Redesigning a nanobody against ribosomal protein uL14

The target is large ribosomal subunit protein uL14 from Nautilia profundicola.

Target sequence: MIQPFTRLKVADNSGAKEIMCIKVLGGSKRRYASVGDIIVASVKKALPNGKIKKGQVVKAVIVRTKKEVQRENGSLIRFDDNAAVIIDAKKEPIGTRIFGPIAREVRYEGFQKITSLAPEVL

Starting nanobody, numbered sequentially rather than by an antibody scheme: QVQLVESGGGLVQPGGSLRLSCAASGFTFSDSIMTWVRQAPGKGPEWIAVIDEDGNTYRTDSTKGRFTISRDNAKNTLYLQMTSLKPEDTALYYCAKIDEEDPPQTYRGPGTQVTVSS

In silico complex, binder last:
């Protein structure tokens, strides 16, 4: 489960490589985030000379979690890592490529461009 | 408009304790998620603790549980209780408010210096 101080891999080519959750968005009593949820995060690792810098605060959508996600048919899915994609004010990816599989719940939360750029949607 | 003013820093010996305060004004403090951040010379900012509007707290592993964030909504004041201080804790400590704007905005105070040395 994703909460403040959880570290996530960045699954895009924005220039950020690792982020750390600072704040979970989506309501005043929300303590945890999962796939399709938006977080505010601090950039912990970034490429040199990229437009995103270490220490920068960004918004990101969670695209993979290690914790299982329950589907409507009762099946469970989980991933090998926690990963997120950095987004702008219009909820669109800052990067142009998405790396690795992403959870299909991301599409249903309104991030269709992200799912269209991903190599696999599970 | 958003104003944050830290206090309580100073010189302290290893093993000592300090309580930092952050006086807040210009926004509804009780509705805000508040954080403590530190910055050592030559290093980037390090987020050390978060407290939400319901009082749930989260902290970085790097301090090994020695620091406790709290809030007093009646006084519009954020606190950081630091114990068992070590020389590596020497840094400028500031409180910060993060809004949900895009790009997210961080409002911070000028900070209070904590120096842990013999």

Every structure and binding effect here is a computed estimate, untested by experiment.

Does D54E improve or worsen binding? Neither; it is predicted to be neutral. In the binder's CDR2 loop, D54 forms a salt bridge with target K29. Glutamate keeps the charge on a longer arm but only grazes target K29 and R31, while binder E53 gains a hydrogen bond to the K29 backbone. The loss and gain may offset each other, and the starting design remains the baseline.

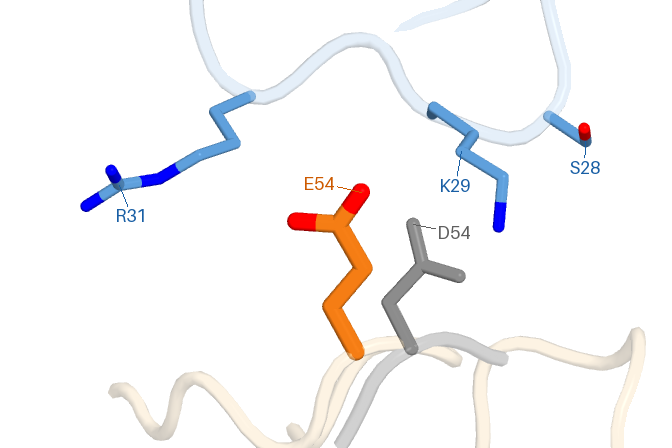
D54E near target S28, K29 and R31, with the old side chain in gray, the new one in orange and target residues in blue. Here and below, any dashes link polar atoms that lie close in one sampled model; the text follows the consensus of the predictions, so the two can differ.

With I33E, does binding drop? No, it is predicted to climb. In CDR1, I33 rests against target K23, and glutamate turns that contact into a salt bridge. Elsewhere, binder N56 gains a hydrogen bond to target R31, and binder W47 loses one to target S42. Pairing with the lysine's positive charge is plausibly one way to improve on isoleucine here. This mutant becomes the baseline.

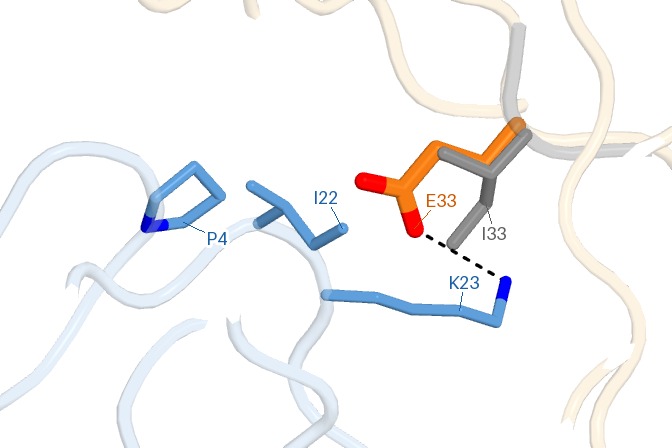
I33E with target P4, I22 and K23.

If the budget covers only mutants that bind better, does P104G qualify? It doesn't; predicted binding is flat. The CDR3 proline lies against target V40, V57 and K59, whereas glycine, with no side chain, makes no lasting contact. Other gains may compensate: binder I98 reaches target V40, and binder D52 and E100 form salt bridges with target R31 and K23, respectively. The baseline keeps its proline.

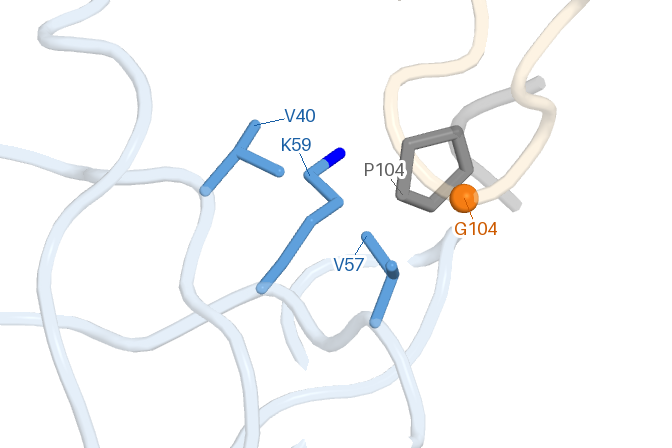
P104G with target V40, V57 and K59.

Does Y58A/P104L weaken or strengthen the binder's grip? It weakens the modeled grip. In CDR2, Y58 spreads across target Q3, P4 and F5, but the small alanine reaches only F5. Leucine at binder position 104 still finds a surface, along target V57, V58 and K59. Losing the broad aromatic ring seems the likelier cost, although this mutant cannot separate the substitutions. Neither is kept.

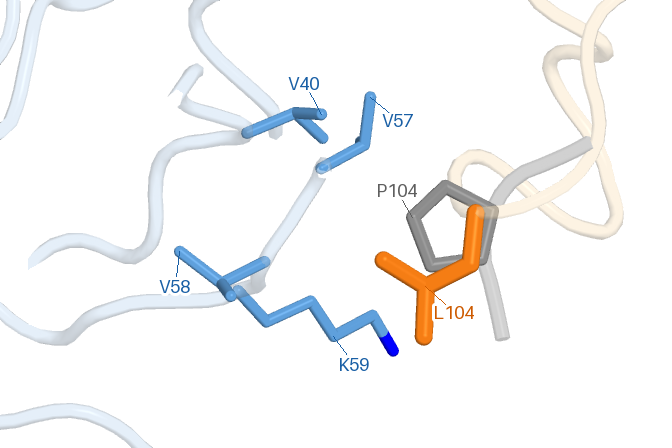
P104L with target V40, V57, V58 and K59.

What is the outcome of N56D? Impaired binding, by prediction. The binder's N56, in CDR2, hydrogen bonds to target R31. Aspartate might seem a natural partner for arginine, yet it forms no salt bridge and merely brushes target K29. Despite new contacts around target S28 and K29, binder V50 loses its packing on target P4, and binder E100 on target K23. That wider rearrangement may be the cost, and N56 stays.

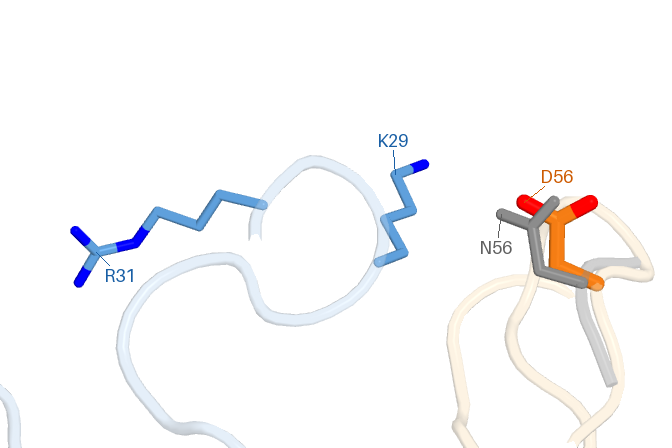
N56D with target K29 and R31.

Should D99N be avoided? Not necessarily; its computed effect is neutral. D99 in CDR3 only skims target K23, and the uncharged asparagine has no steady partner, so this charge appears to contribute little. Hydrogen bonds shift elsewhere, appearing at binder E53 and disappearing at binder N56 and E100. The baseline is unchanged.

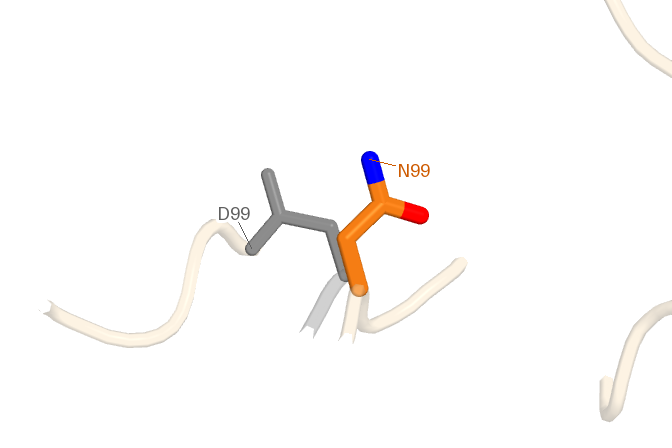
D99N, with no target residue close enough to be drawn.

Is binding better or worse with E53G/Y58Q? It is predicted to be worse. In CDR2, glycine removes only the faint contact of E53 with target S28. Glutamine at 58 hydrogen bonds to target Q3 and still meets F5 but gives up P4, while binder V50 also slips off target F5. Thinner packing on this patch is a plausible cause, though glycine could also loosen the loop. Both substitutions are dropped.

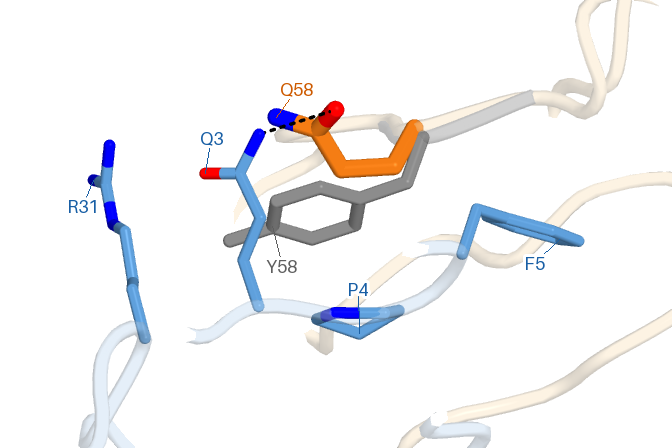
Y58Q with target Q3, P4, F5 and R31.

Does binding fall with R59W? No, it holds steady in the model. Arginine at this CDR2 position hardly reaches target F5, and tryptophan gets no more involved. A large aromatic side chain generally helps only where it can settle against something, which it apparently cannot here. The baseline retains R59.

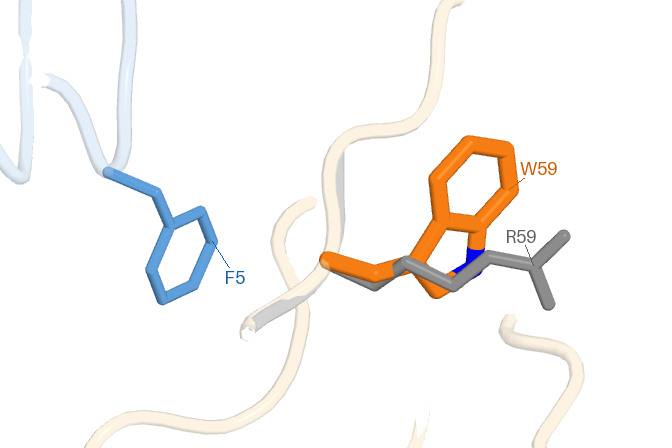
R59W with target F5.

Does E33L/D54G earn a place on a shortlist of better binders? It does; predicted binding goes up. Leucine trades the salt bridge between binder E33 and target K23 for packing, and binder E100 takes up the charge pairing. Lysine has a hydrocarbon stem and a charged tip, so this arrangement may satisfy both. Glycine at 54 gives up only a light touch on target S28 and could let CDR2 relax. Neither substitution can be credited alone, and both enter the baseline.

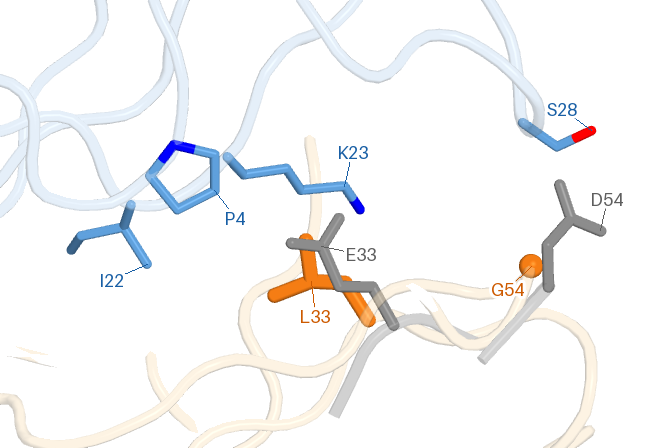
E33L/D54G with target P4, I22, K23 and S28.

Does Y58H loosen or tighten the hold on the target? It is expected to loosen it. Histidine meets target Q3, P4 and F5 just as tyrosine does, but its smaller, more polar ring may suit proline and phenylalanine less well. Over in CDR3, binder D102 also loses its packing and salt bridge with target K59. Y58 stays.

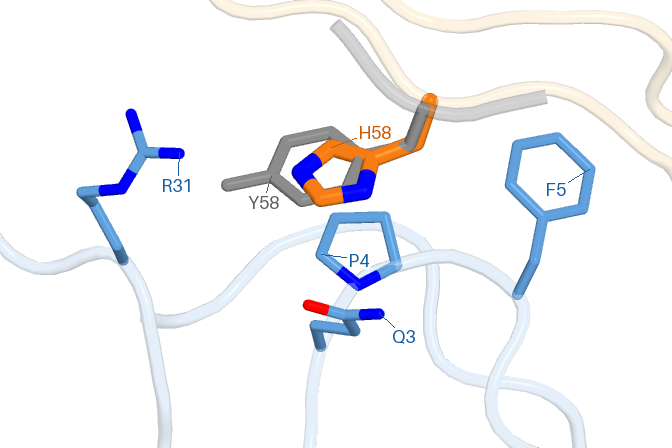
Y58H with target Q3, P4, F5 and R31.

How does D102E turn out? Computed binding is unchanged. Either acid at this CDR3 position lies against target K59 and A89 and pairs with the lysine's charge. The longer glutamate adds a hydrogen bond to the A89 backbone, but binder N56 and P104 lose packing on target R31 and V40, respectively. It looks like an even trade, and the baseline keeps D102.

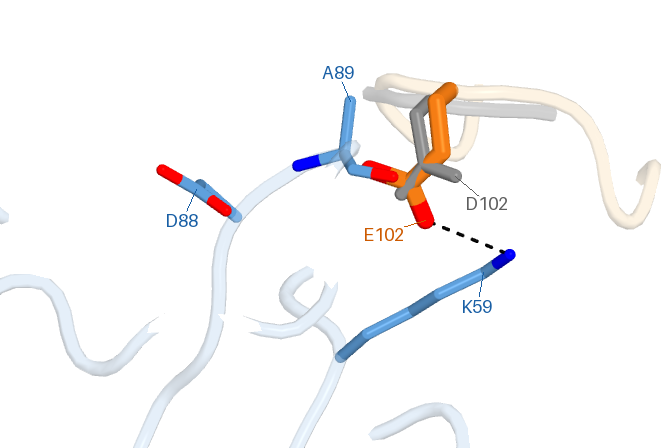
D102E with target K59, D88 and A89.

Is Y58Q/P104Q one to avoid? Yes, predicted binding drops. Binder Q58 hydrogen bonds to target Q3 and touches P4 and F5, though without an aromatic face. Where binder P104 nestles against target V40, V57, V58 and K59, glutamine just grazes target Q56 and V57. Both substitutions put flexible polar side chains on largely nonpolar surfaces, so either could contribute, and neither goes forward.

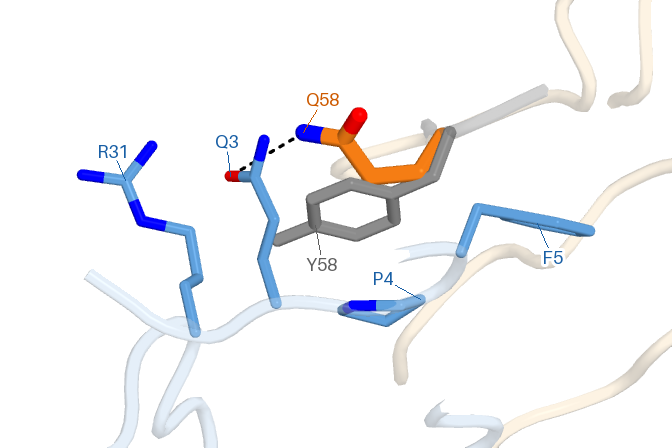
Y58Q from this pair, with target Q3, P4, F5 and R31.

Does Y58F help or hurt binding? The prediction is that it hurts. Phenylalanine lacks only tyrosine's hydroxyl, keeps the contacts with target Q3, P4 and F5, and even adds R31, so local packing does not explain the result. Farther away, binder D102 leaves target K59 and approaches target D88, where like charges may repel. The baseline keeps tyrosine.

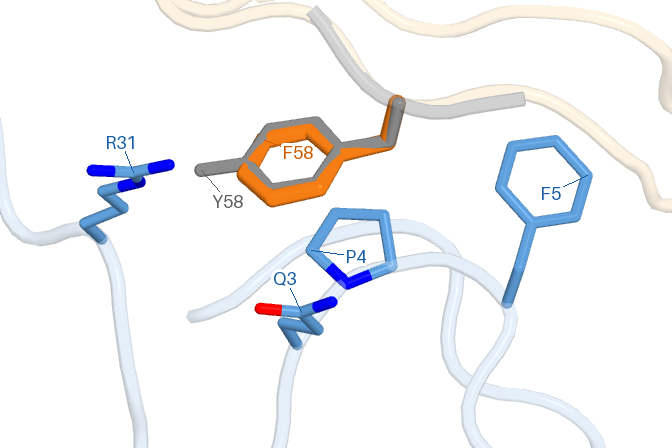
Y58F with target Q3, P4, F5 and R31.

Does binding decline with Y58M? Yes, it declines in the model. Methionine covers the same target Q3, P4 and F5, while binder D102 loses packing on target K59. The contacts offer no clear cause. Together with the histidine and phenylalanine mutants, this suggests that neither a ring nor hydrophobicity alone can stand in for tyrosine. The substitution is discarded.

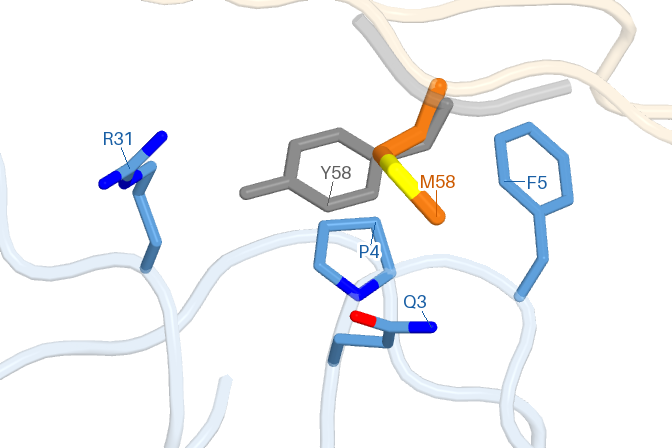
Y58M with target Q3, P4, F5 and R31.

If only improvements are worth ordering, does E100Q qualify? It doesn't; predicted binding falls sharply. In CDR3, E100 lies against target K23 and L25, forms a salt bridge with K23, and hydrogen bonds through its backbone to target K59. Glutamine is nearly the same shape but uncharged, which points to the charge as important. However, the mutant cannot be placed on the target reliably, so its contacts cannot be interpreted. E100 stays.

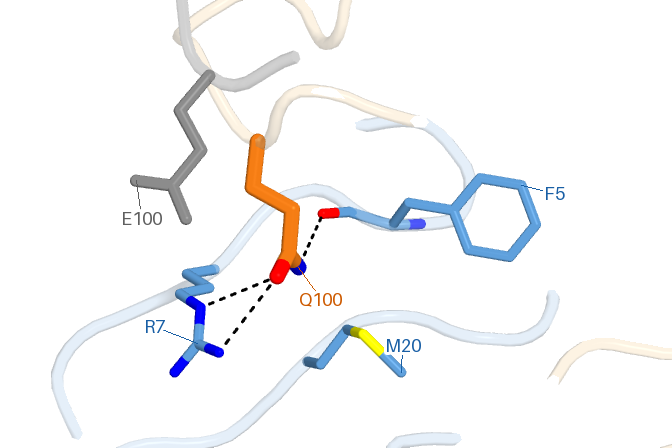
E100Q, with the previous binder laid onto the mutant's pose and target F5, R7 and M20 drawn.

Does R59A weaken or strengthen the grip? Neither; the modeled grip is essentially unchanged. Alanine, like arginine and tryptophan, has only marginal contact with target F5, so side chain size seems unimportant here. Binder D102 exchanges its salt bridge with target K59 for a hydrogen bond to the backbone of target A89, suggesting that this bridge can be replaced. The baseline stands.

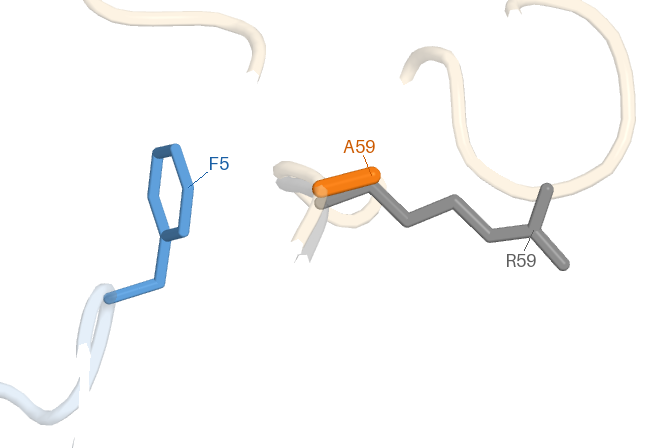
R59A with target F5.

What does I98V do to binding? It brings a slight predicted improvement. In CDR3, isoleucine touches target I22 and V40, whereas valine, one carbon smaller, keeps only V40. The smaller hydrophobic side chain may fit more comfortably, but the contacts alone do not explain the gain. V98 joins the baseline.

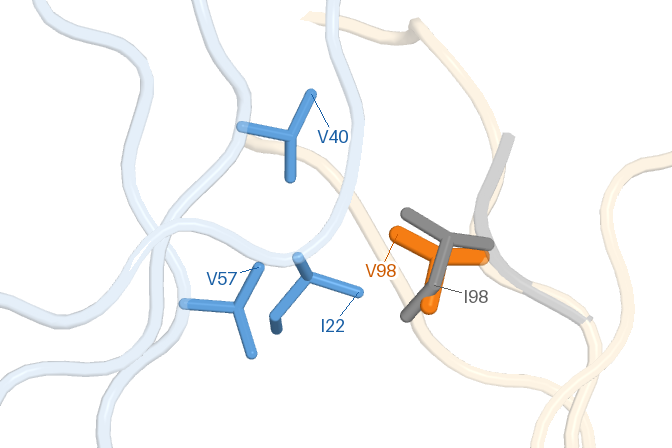
I98V with target I22, V40 and V57.

Should a designer steer clear of T106D? Yes, binding is expected to drop. Threonine and aspartate at this CDR3 position both sit at the fringe of target V57. The notable losses are elsewhere: binder E100 gives up its packing and salt bridge with target K23, and binder D102 its packing on target K59. The added charge may disturb how the loop sits. T106 is retained.

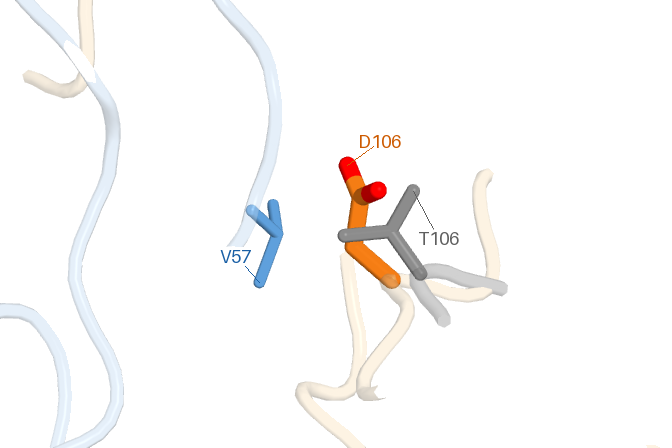
T106D with target V57.

Does L33I/Y58F improve or worsen binding? It worsens predicted binding by a wide margin. Isoleucine still touches target K23, and phenylalanine still covers target Q3, P4 and F5. However, binder D102 loses its salt bridge with target K59, and binder P104 comes off target V40. Y58F is unfavorable alone on an earlier baseline, and isoleucine's branching near the backbone may add to the cost, though its share is not isolated. Neither substitution is kept.

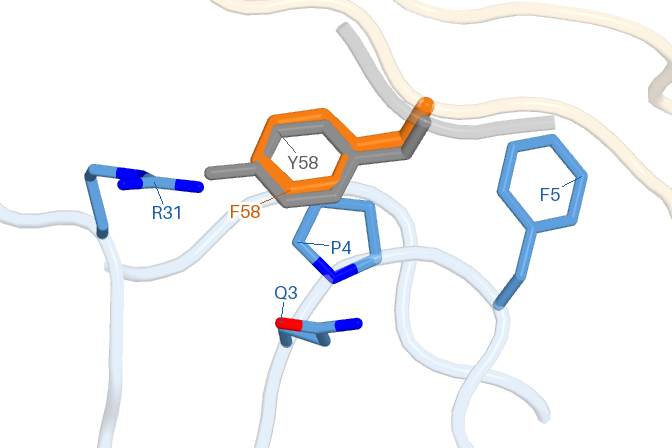
Y58F from this pair, with target Q3, P4, F5 and R31.

The best design overall carries I33L/D54G/I98V relative to the starting nanobody. It is predicted to bind far better than the start, with moderate confidence in the modeled interface.

Final sequence: QVQLVESGGGLVQPGGSLRLSCAASGFTFSDSLMTWVRQAPGKGPEWIAVIDEGGNTYRTDSTKGRFTISRDNAKNTLYLQMTSLKPEDTALYYCAKVDEEDPPQTYRGPGTQVTVSS

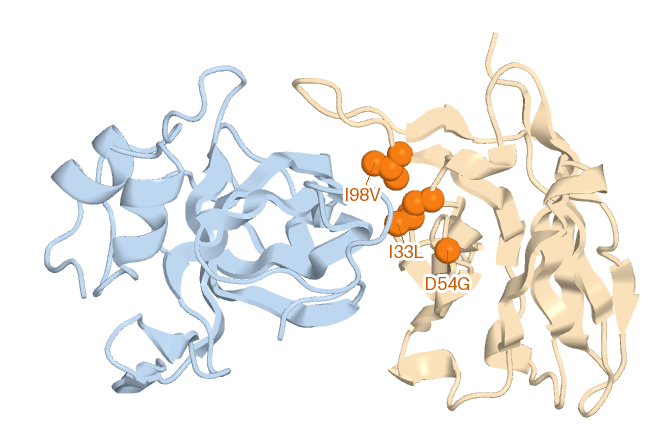
The whole final complex, with the target in pale blue, the binder in pale orange and side chains that differ from the start as orange spheres.

For this target, the predictions favor a binder that covers the patch at Q3, P4 and F5 and gives K23 an acidic partner. On the binder, that means tyrosine at 58, which outperforms every replacement tried, with V50 and framework W47 adding hydrophobic surface around target F5 and T60 alongside. It also means glutamate at 100 to pair with target K23. Leucine at binder position 33 lies against the same lysine and is favored in combination with glycine at 54.

Around that core, the predictions prefer asparagine to aspartate at binder position 56, beside target R31, and slightly prefer valine to isoleucine at 98, against target V40. Either acid serves at binder position 102, near target K59. Binder P104 covers target V40 and V57 through K59, although glycine is tolerated on an earlier baseline.

The substitutions to avoid, by these estimates, are those that neutralize binder E100, replace Y58, or put aspartate at 56 or 106. Those tried at binder positions 59 and 99 make little difference. Although the target offers several basic side chains, extra negative charge on the binder appears to help only where it finds a partner.